# Design review: a minibinder for an Asp23/Gls24 family protein

The target is an Asp23/Gls24 family envelope stress response protein from Chloroflexota.

Target sequence: MSETNPLGNIFVSHRAIASIAHMAAIESYGVVGLAAKNLAEDLANKIVKDPSKGVEVEFKDDGIIVDLYIIVEYGTRIKMVTSSVAENVRYQIEKWLELPVKEVNVHVRGLRISDTD

Starting binder sequence: SAKMVKKLRKAIKIARVMLRQAISDYNDEEFDNAKIIKRLIDQVSKKLAKAAKMFKNAKSEKDLAKVLKALVQVFKTIEKLFDQIIGNGPPDNQ

In silico complex, binder last:
């Protein structure tokens, strides 16, 4: 049983958490992918190509905070999709890594009409 | 340039799709912050219409640069709008 202090849990990297969050998000209904954090900055900048992969992870004393920047299928209910993504991401992180998740914040940064099923 | 025109045309199409989605959610759901969401929808609508008109009338690279700046402001407002719909954004002073 691990301690609740995320700073002492060196078994888990940002990359591992980000990978699980990424997989959980793209497998969620209504999500077609991940996007850049800032749409306005992305439009303004011609050269910025290396996104944060659409997942940001922050370690806090009492758990981790995950921020996701997703592309949603047009015609879905935004609040329902984002709530479902947040629940799935939290579930998968806690299930596979047994880390306390303080927050999962989901942000919509794109919409697509295409159906990738 | 032809490349800039294509980029701006695509940006306008994306903004229209995002605005249409936001209006649909606003109409179909109940929100505690409905007044803020409606205000942001109106702001995006006005800014996008202006940017689209500027794009239609653009004749020079300087005109296209002005369209780009207008669209950056549209997308800044769209980001705030969607954050309010989700309930994740900080309170905006409106």
């Amino acid at each position: 049983m691990s301690e609740t202090n995320p700073l002492g849990n060196i078994f888990v990297s940002h990359r591992a958490i980000a990978s699980i969050a990424h997989m959980a998000a793209i497998e969620s209904y209504g999500v077609v992918g991940l996007a850049a954090k800032n749409l306005a900055e992305d439009l303004a900048n011609k050269i910025v190509k290396d996104p944060s992969k659409g997942v940001e992870v922050e370690f806090k004393d009492d758990g981790i905070i995950v921020d996701l920047y997703i592309i949603v299928e047009y015609g879905t209910r935004i609040k329902m999709v984002t709530s479902s993504v947040a629940e799935n991401v939290r579930y998968q992180i806690e299930k596979w890594l047994e880390l306390p998740v303080k927050e999962v914040n989901v942000h919509v940064r794109g919409l697509r009409i295409s159906d990738t099923d | 340039s032809a490349k800039m025109v294509k980029k701006l045309r695509k940006a306008i199409k994306i903004a229209r799709v995002m605005l249409r989605q936001a209006i649909s959610d606003y109409n179909d759901e109940e929100f505690d912050n409905a007044k803020i969401i409606k205000r942001l929808i109106d702001q995006v609508s006005k800014k996008l219409a202006k940017a689209a008109k500027m794009f239609k009338n653009a004749k020079s690279e300087k005109d296209l640069a002005k369209v780009l700046k207008a669209l950056v402001q549209v997308f800044k407002t769209i980001e705030k709008l969607f954050d309010q719909i989700i309930g994740n954004g900080p309170p905006d002073n409106q």

All structures and outcomes here are computed predictions, with no binding measurements behind them.

## 1. Met18Val

In the Met18Val variant, predicted recognition of the target is poorer. Met18, on the binder's first helix, lies against target Leu39, Gly110 and Leu111. Valine is shorter and branched, so it probably cannot span that patch, although the variant has no reliable placement to confirm this. The starting design remains the incumbent.

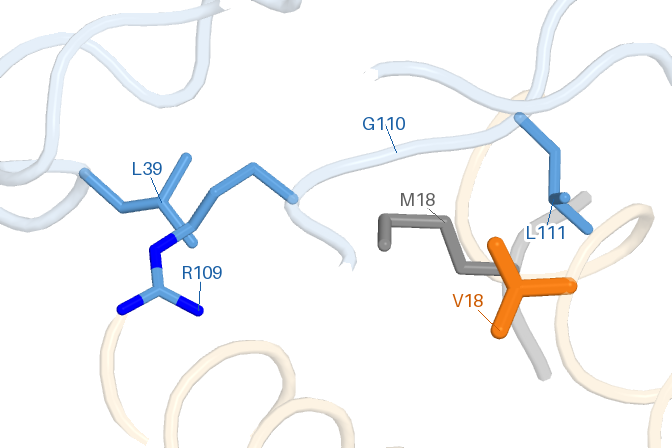
Met18Val beside target Leu39, Gly110 and Leu111, with the old side chain gray, the new one orange and target residues blue. These views use one predicted model apiece and draw its polar contacts as dashes; the description keeps to bonds found in a majority of the models.

## 2. Phe75Leu and Phe82Tyr

If Phe75Leu and Phe82Tyr go ahead, the incumbent is expected to be outperformed as a binder. Both positions lie on the binder's third helix and keep their partners: Leu75 meets target Leu39, Ala40 and Leu43, while Tyr82 meets target Ile78 and Val108. These unchanged contacts do not explain the gain, and neither replacement can take sole credit. Both are carried forward.

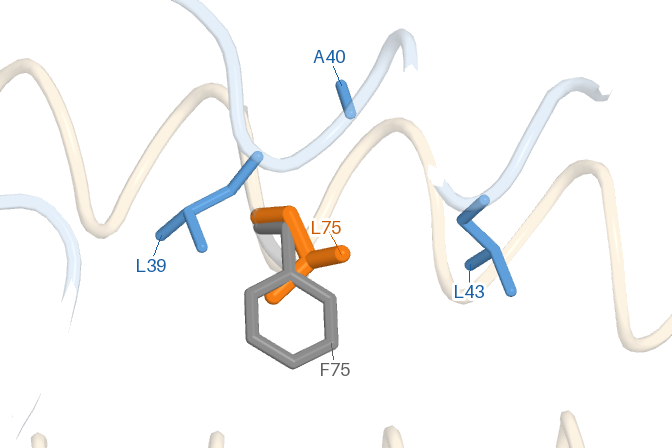
Phe75Leu beside target Leu39, Ala40 and Leu43.

## 3. Leu8Gln and Tyr82Asn

On a quick pass, Leu8Gln with Tyr82Asn seems to hurt predicted binding badly. Binder Leu8 only grazes target Leu43, whereas Tyr82 covers target Ile78 and Val108. The variant has no dependable pose. Losing the ring is a plausible cause, but a polar residue at binder position 8 may also contribute. Neither replacement is kept.

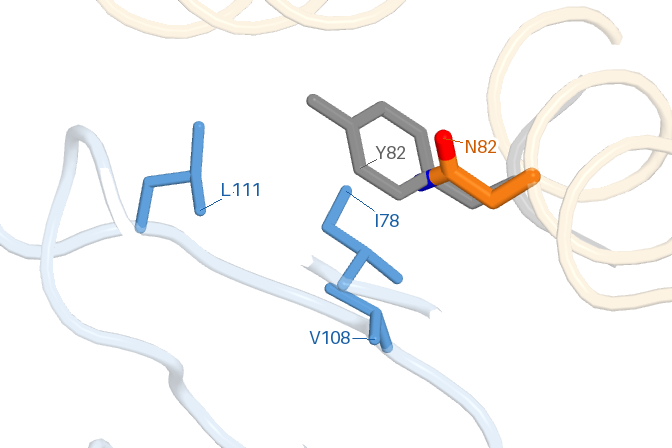
Tyr82Asn with target Ile78, Val108 and Leu111.

## 4. Lys7Val and Leu75Tyr

Set against the incumbent, the Lys7Val and Leu75Tyr variant is judged far worse in modelled binding. Binder Lys7 rests on target Leu43 and hydrogen-bonds to target Asn45, a bond valine's side chain cannot make. At binder position 75, tyrosine may be too long or polar for a patch that accepts leucine and phenylalanine. The variant's placement is uncertain, the two effects cannot be separated, and the incumbent stays.

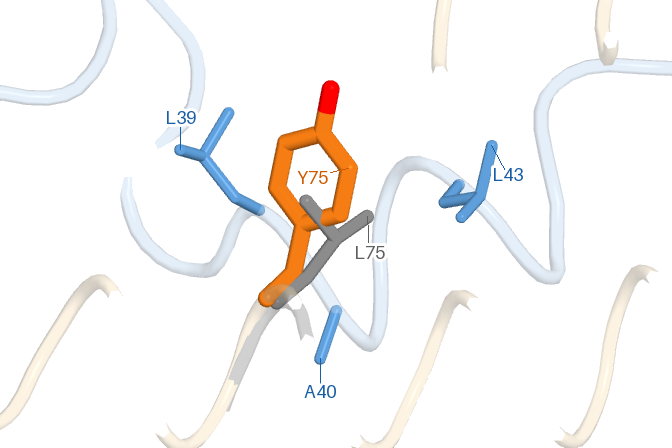
Leu75Tyr with target Leu39, Ala40 and Leu43.

## 5. Arg20Val

It would seem that Arg20Val leaves predicted affinity lower. Both side chains make only glancing contact with target Tyr74, so the interface offers little explanation. Valine's weaker preference for helices might unsettle the binder's first helix. Arg20 is retained.

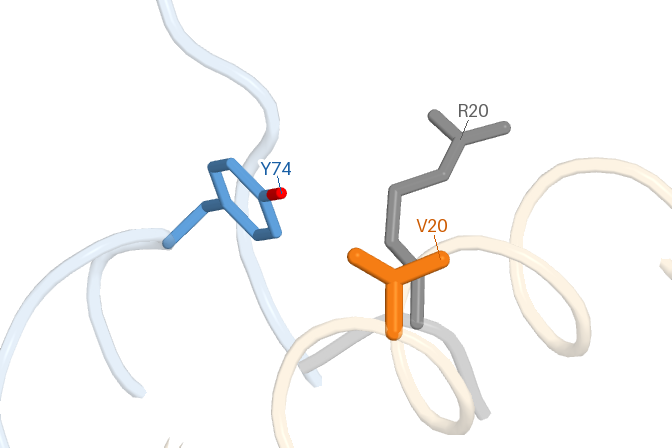
Arg20Val beside target Tyr74.

## 6. Phe31Met

In the Phe31Met variant, computed recognition of the target is poorer. Phe31, in a binder loop, brushes target Lys79, while methionine makes no consistent contact. So small a loss hardly explains the result, and the ring may instead help shape the loop. Phe31 stays.

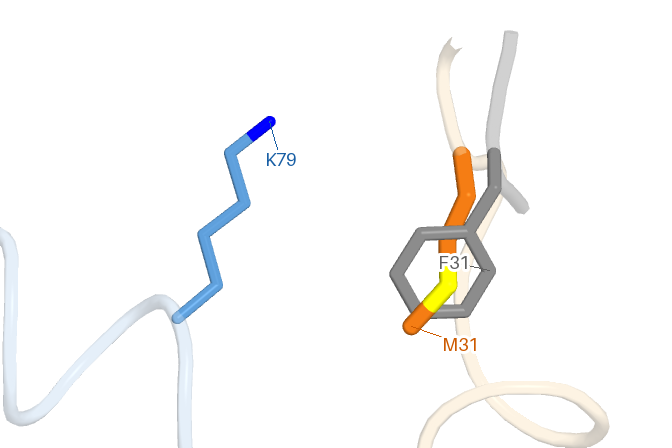
Phe31Met near target Lys79.

## 7. Asp25Lys

If Asp25Lys goes ahead, the incumbent is predicted to be much the better binder. Asp25, on the binder's first helix, sits against target Ile78 and hydrogen-bonds to its backbone. Lysine cannot accept that bond and would bring positive charge near target Arg77, which may be why the variant finds no convincing pose. The replacement is dropped.

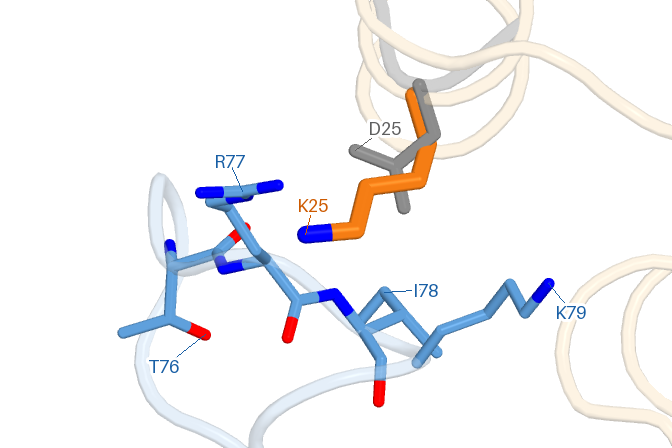
Asp25Lys laid onto the earlier design's pose, with target Thr76, Arg77, Ile78 and Lys79.

## 8. Glu29Gln

A quick pass on Glu29Gln suggests that it hurts predicted binding. Glu29, in a binder loop, forms a salt bridge with target Arg77. Glutamine is similar in size and still touches the arginine, but loses the bridge, so the charge appears to be what counts. Glu29 is kept.

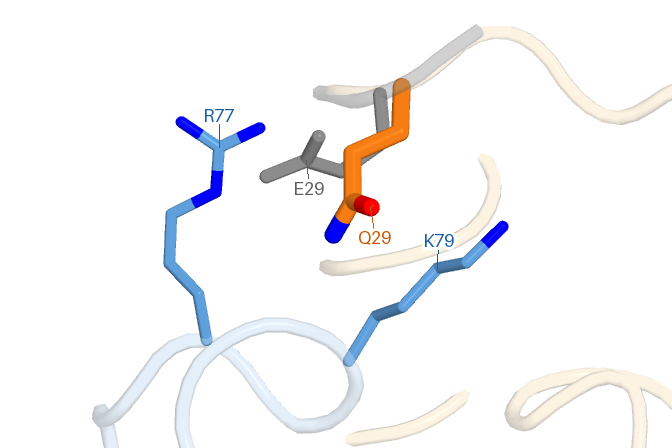
Glu29Gln with target Arg77 and Lys79.

## 9. Ala11Ile

Compared with the incumbent, the Ala11Ile variant is judged about equivalent in modelled binding. Either side chain reaches target Leu43 from the first helix. Binder Ile14 gains contact with target Ala44 and Asn45, but binder Leu68 and Leu75 lose target Leu43, and Leu75 also loses target Ala40. The extra bulk seems to trade one set of contacts for another, and Ala11 stays.

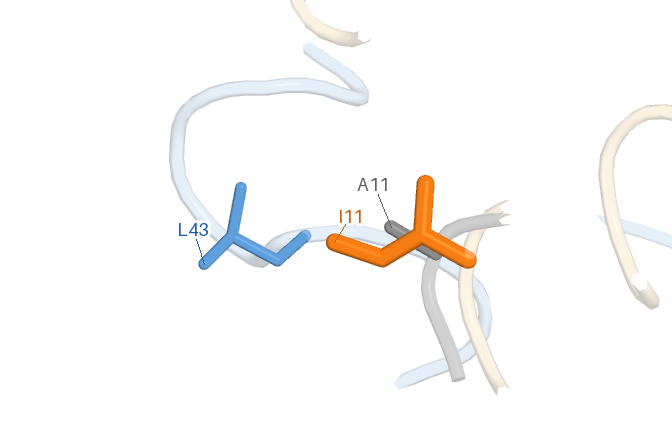
Ala11Ile beside target Leu43.

## 10. Tyr82Gln

It would seem that Tyr82Gln leaves predicted affinity far lower. With the ring gone from target Ile78 and Val108, the binder cannot be placed reliably. This single replacement echoes the asparagine variant and suggests that these nonpolar target residues need a broad hydrophobic partner, which an amide cannot provide. The incumbent stands.

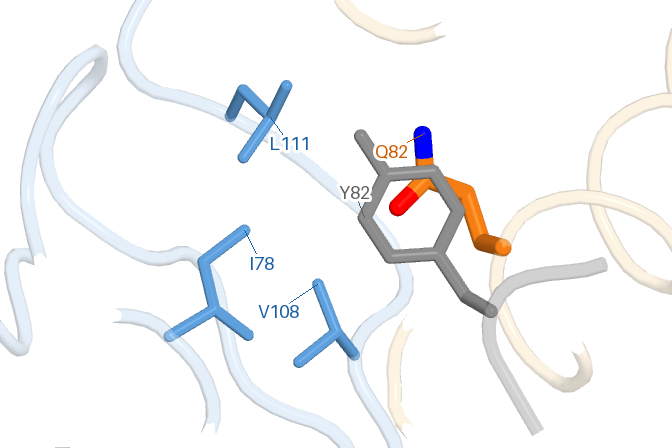
Tyr82Gln with target Ile78, Val108 and Leu111.

## 11. Glu79Arg and Ile86Leu

In the Glu79Arg and Ile86Leu variant, predicted recognition is poorer. On the binder's third helix, Arg79 loses glutamate's hydrogen bond to the target Leu39 backbone and puts a like charge beside target Arg109. Binder Leu86 keeps target Thr82 and Val108 but exchanges Ile78 and His107 for Lys79.

The first helix changes partners too: binder Met18 and Gln21 lose some contacts, while Lys13 and Ile14 gain others. Charge repulsion is a plausible cause, though it is not isolated. Both replacements are dropped.

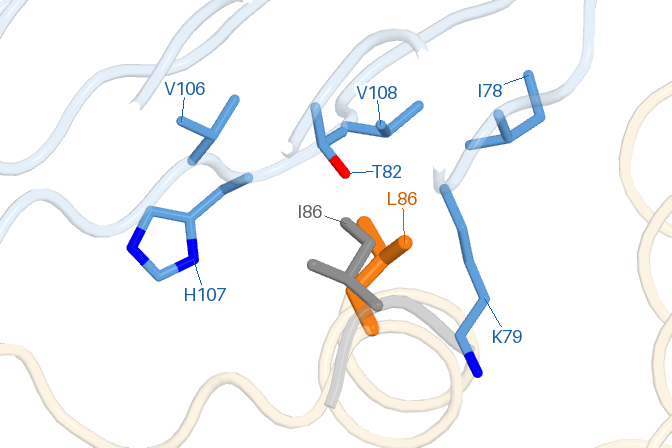
Ile86Leu among target Ile78, Lys79, Thr82, His107 and Val108.

## 12. Lys7Met and Glu29Arg

If Lys7Met and Glu29Arg go ahead, the incumbent is expected to remain the better binder by far. Methionine cannot reproduce lysine's hydrogen bond to target Asn45, and arginine reverses the charge facing target Arg77. Repulsion would fit the Glu29Gln result, but with two changes and no trustworthy pose, that remains an inference. Neither is adopted.

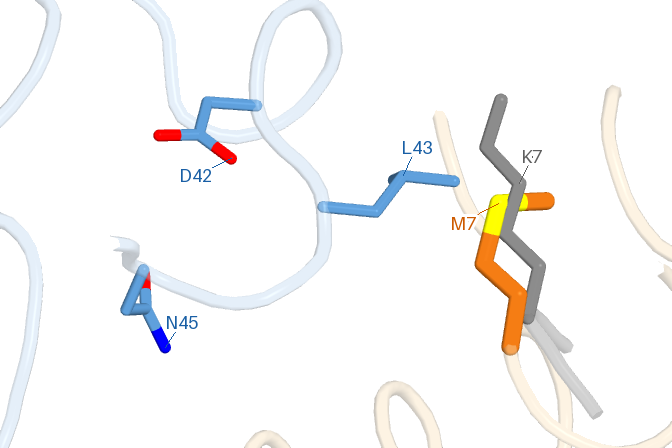
Lys7Met near target Asp42, Leu43 and Asn45.

## 13. Tyr82Phe and Pro91Asp

On a quick pass, Tyr82Phe with Pro91Asp seems to hurt computed binding. Phenylalanine covers target Ile78 and Val108 as tyrosine does, and binder loop position 91 has no lasting target contact in either form. The contacts leave the result unexplained; the missing hydroxyl, an altered loop or both could matter. The incumbent is unchanged.

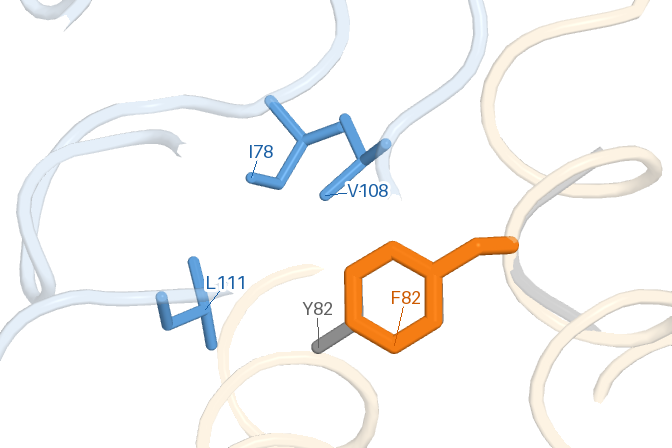
Tyr82Phe with target Ile78, Val108 and Leu111.

## 14. Ile86Ala

Weighed against the incumbent, the Ile86Ala variant is judged far better in predicted binding. Binder Ile86 touches target Ile78, Thr82, His107 and Val108, whereas alanine touches only Thr82. Elsewhere, binder Glu79 gains contact with target Asn38. A small, helix-favoring residue may let the third helix seat more comfortably, even though it touches less of the target itself. This variant becomes the incumbent.

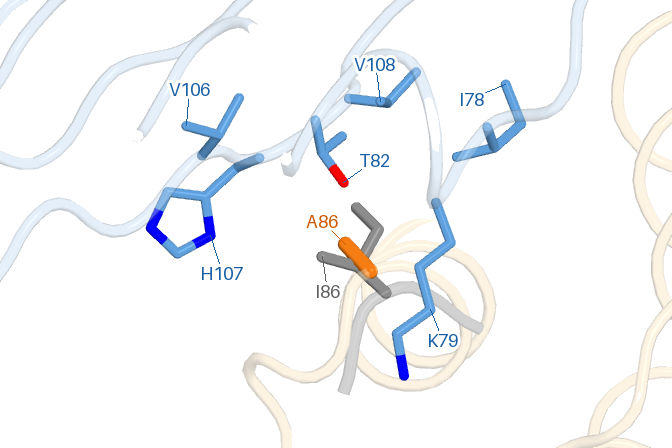
Ile86Ala among target Ile78, Thr82, His107 and Val108.

## 15. Asp28Gly and Asp83Tyr

It would seem that Asp28Gly with Asp83Tyr leaves modelled affinity lower. Binder Asp28 forms a salt bridge with target Arg77, where glycine offers only a backbone hydrogen bond. Binder Asp83 bridges to target Arg109 and hydrogen-bonds to target His107, where tyrosine merely leans on the histidine. Binder Glu79 also loses target Asn38, while binder Pro90 gains target Glu103. The lost charge pairs probably matter, in unknown proportions, and both aspartates stay.

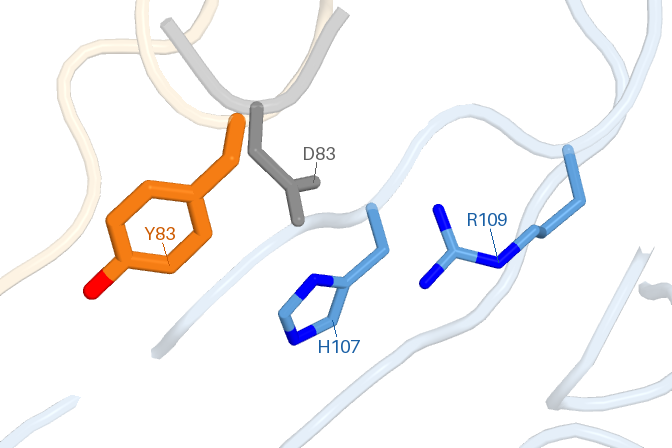
Asp83Tyr beside target His107 and Arg109.

## 16. Val72Lys and Asn88Leu

In the Val72Lys and Asn88Leu variant, predicted recognition is better. Binder position 72 only skims target Ala40 and Leu43, before and after. In the binder loop, Leu88 gives up asparagine's hydrogen bond to the target Val106 backbone but lies along target strand residues Asn105, Val106 and His107. Binder Ala86 gains a backbone hydrogen bond to target Lys79, and binder Ile14 reaches target Ala44. Broader strand contact may explain the gain, though neither replacement is tested alone. Both are carried forward.

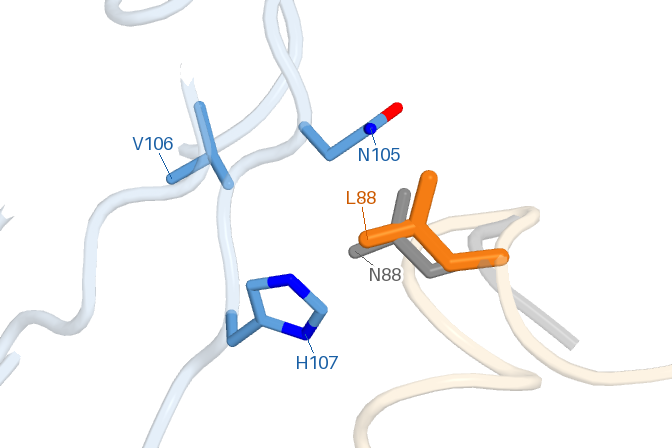
Asn88Leu beside target Asn105, Val106 and His107.

## The resulting design

The best design carries Val72Lys, Phe75Leu, Phe82Tyr, Ile86Ala and Asn88Leu. Its predicted binding is far better than that of the start, and its interface is modelled with confidence.

Final binder sequence: SAKMVKKLRKAIKIARVMLRQAISDYNDEEFDNAKIIKRLIDQVSKKLAKAAKMFKNAKSEKDLAKVLKALKQVLKTIEKLYDQIAGLGPPDNQ

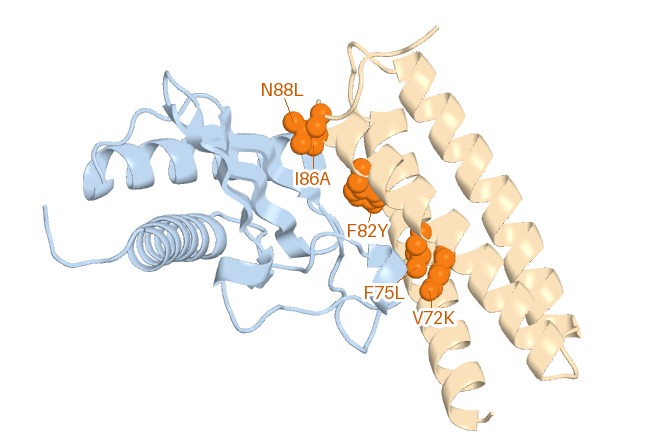
The whole final complex, with the target pale blue, the binder pale orange and side chains that differ from the start as orange spheres.

## What this target wants from a binder

The predictions favor nonpolar cover for two target patches. Around target Leu39 and Leu43, binder Met18 supplies reach and Leu75 a moderately sized hydrophobic group. Over target Ile78 and Val108, binder position 82 needs an aromatic ring, with tyrosine in the best design. Nearby, alanine is strongly preferred to isoleucine at binder position 86, while Leu88 is supported only jointly with Lys72.

They also favor acidic side chains facing the target's arginines: binder Asp25, Asp28 and Glu29 at Arg77, and binder Glu79 and Asp83 at Arg109. Binder Gln21, never varied, joins Asp25 and Glu79 in hydrogen-bonding to the target backbone.

The modelled results argue against neutralizing or reversing those charges, placing an amide at binder position 82, or shortening Met18 to valine. They also favor keeping binder Arg20 and Phe31, whose replacements fare worse despite their light contact with the target.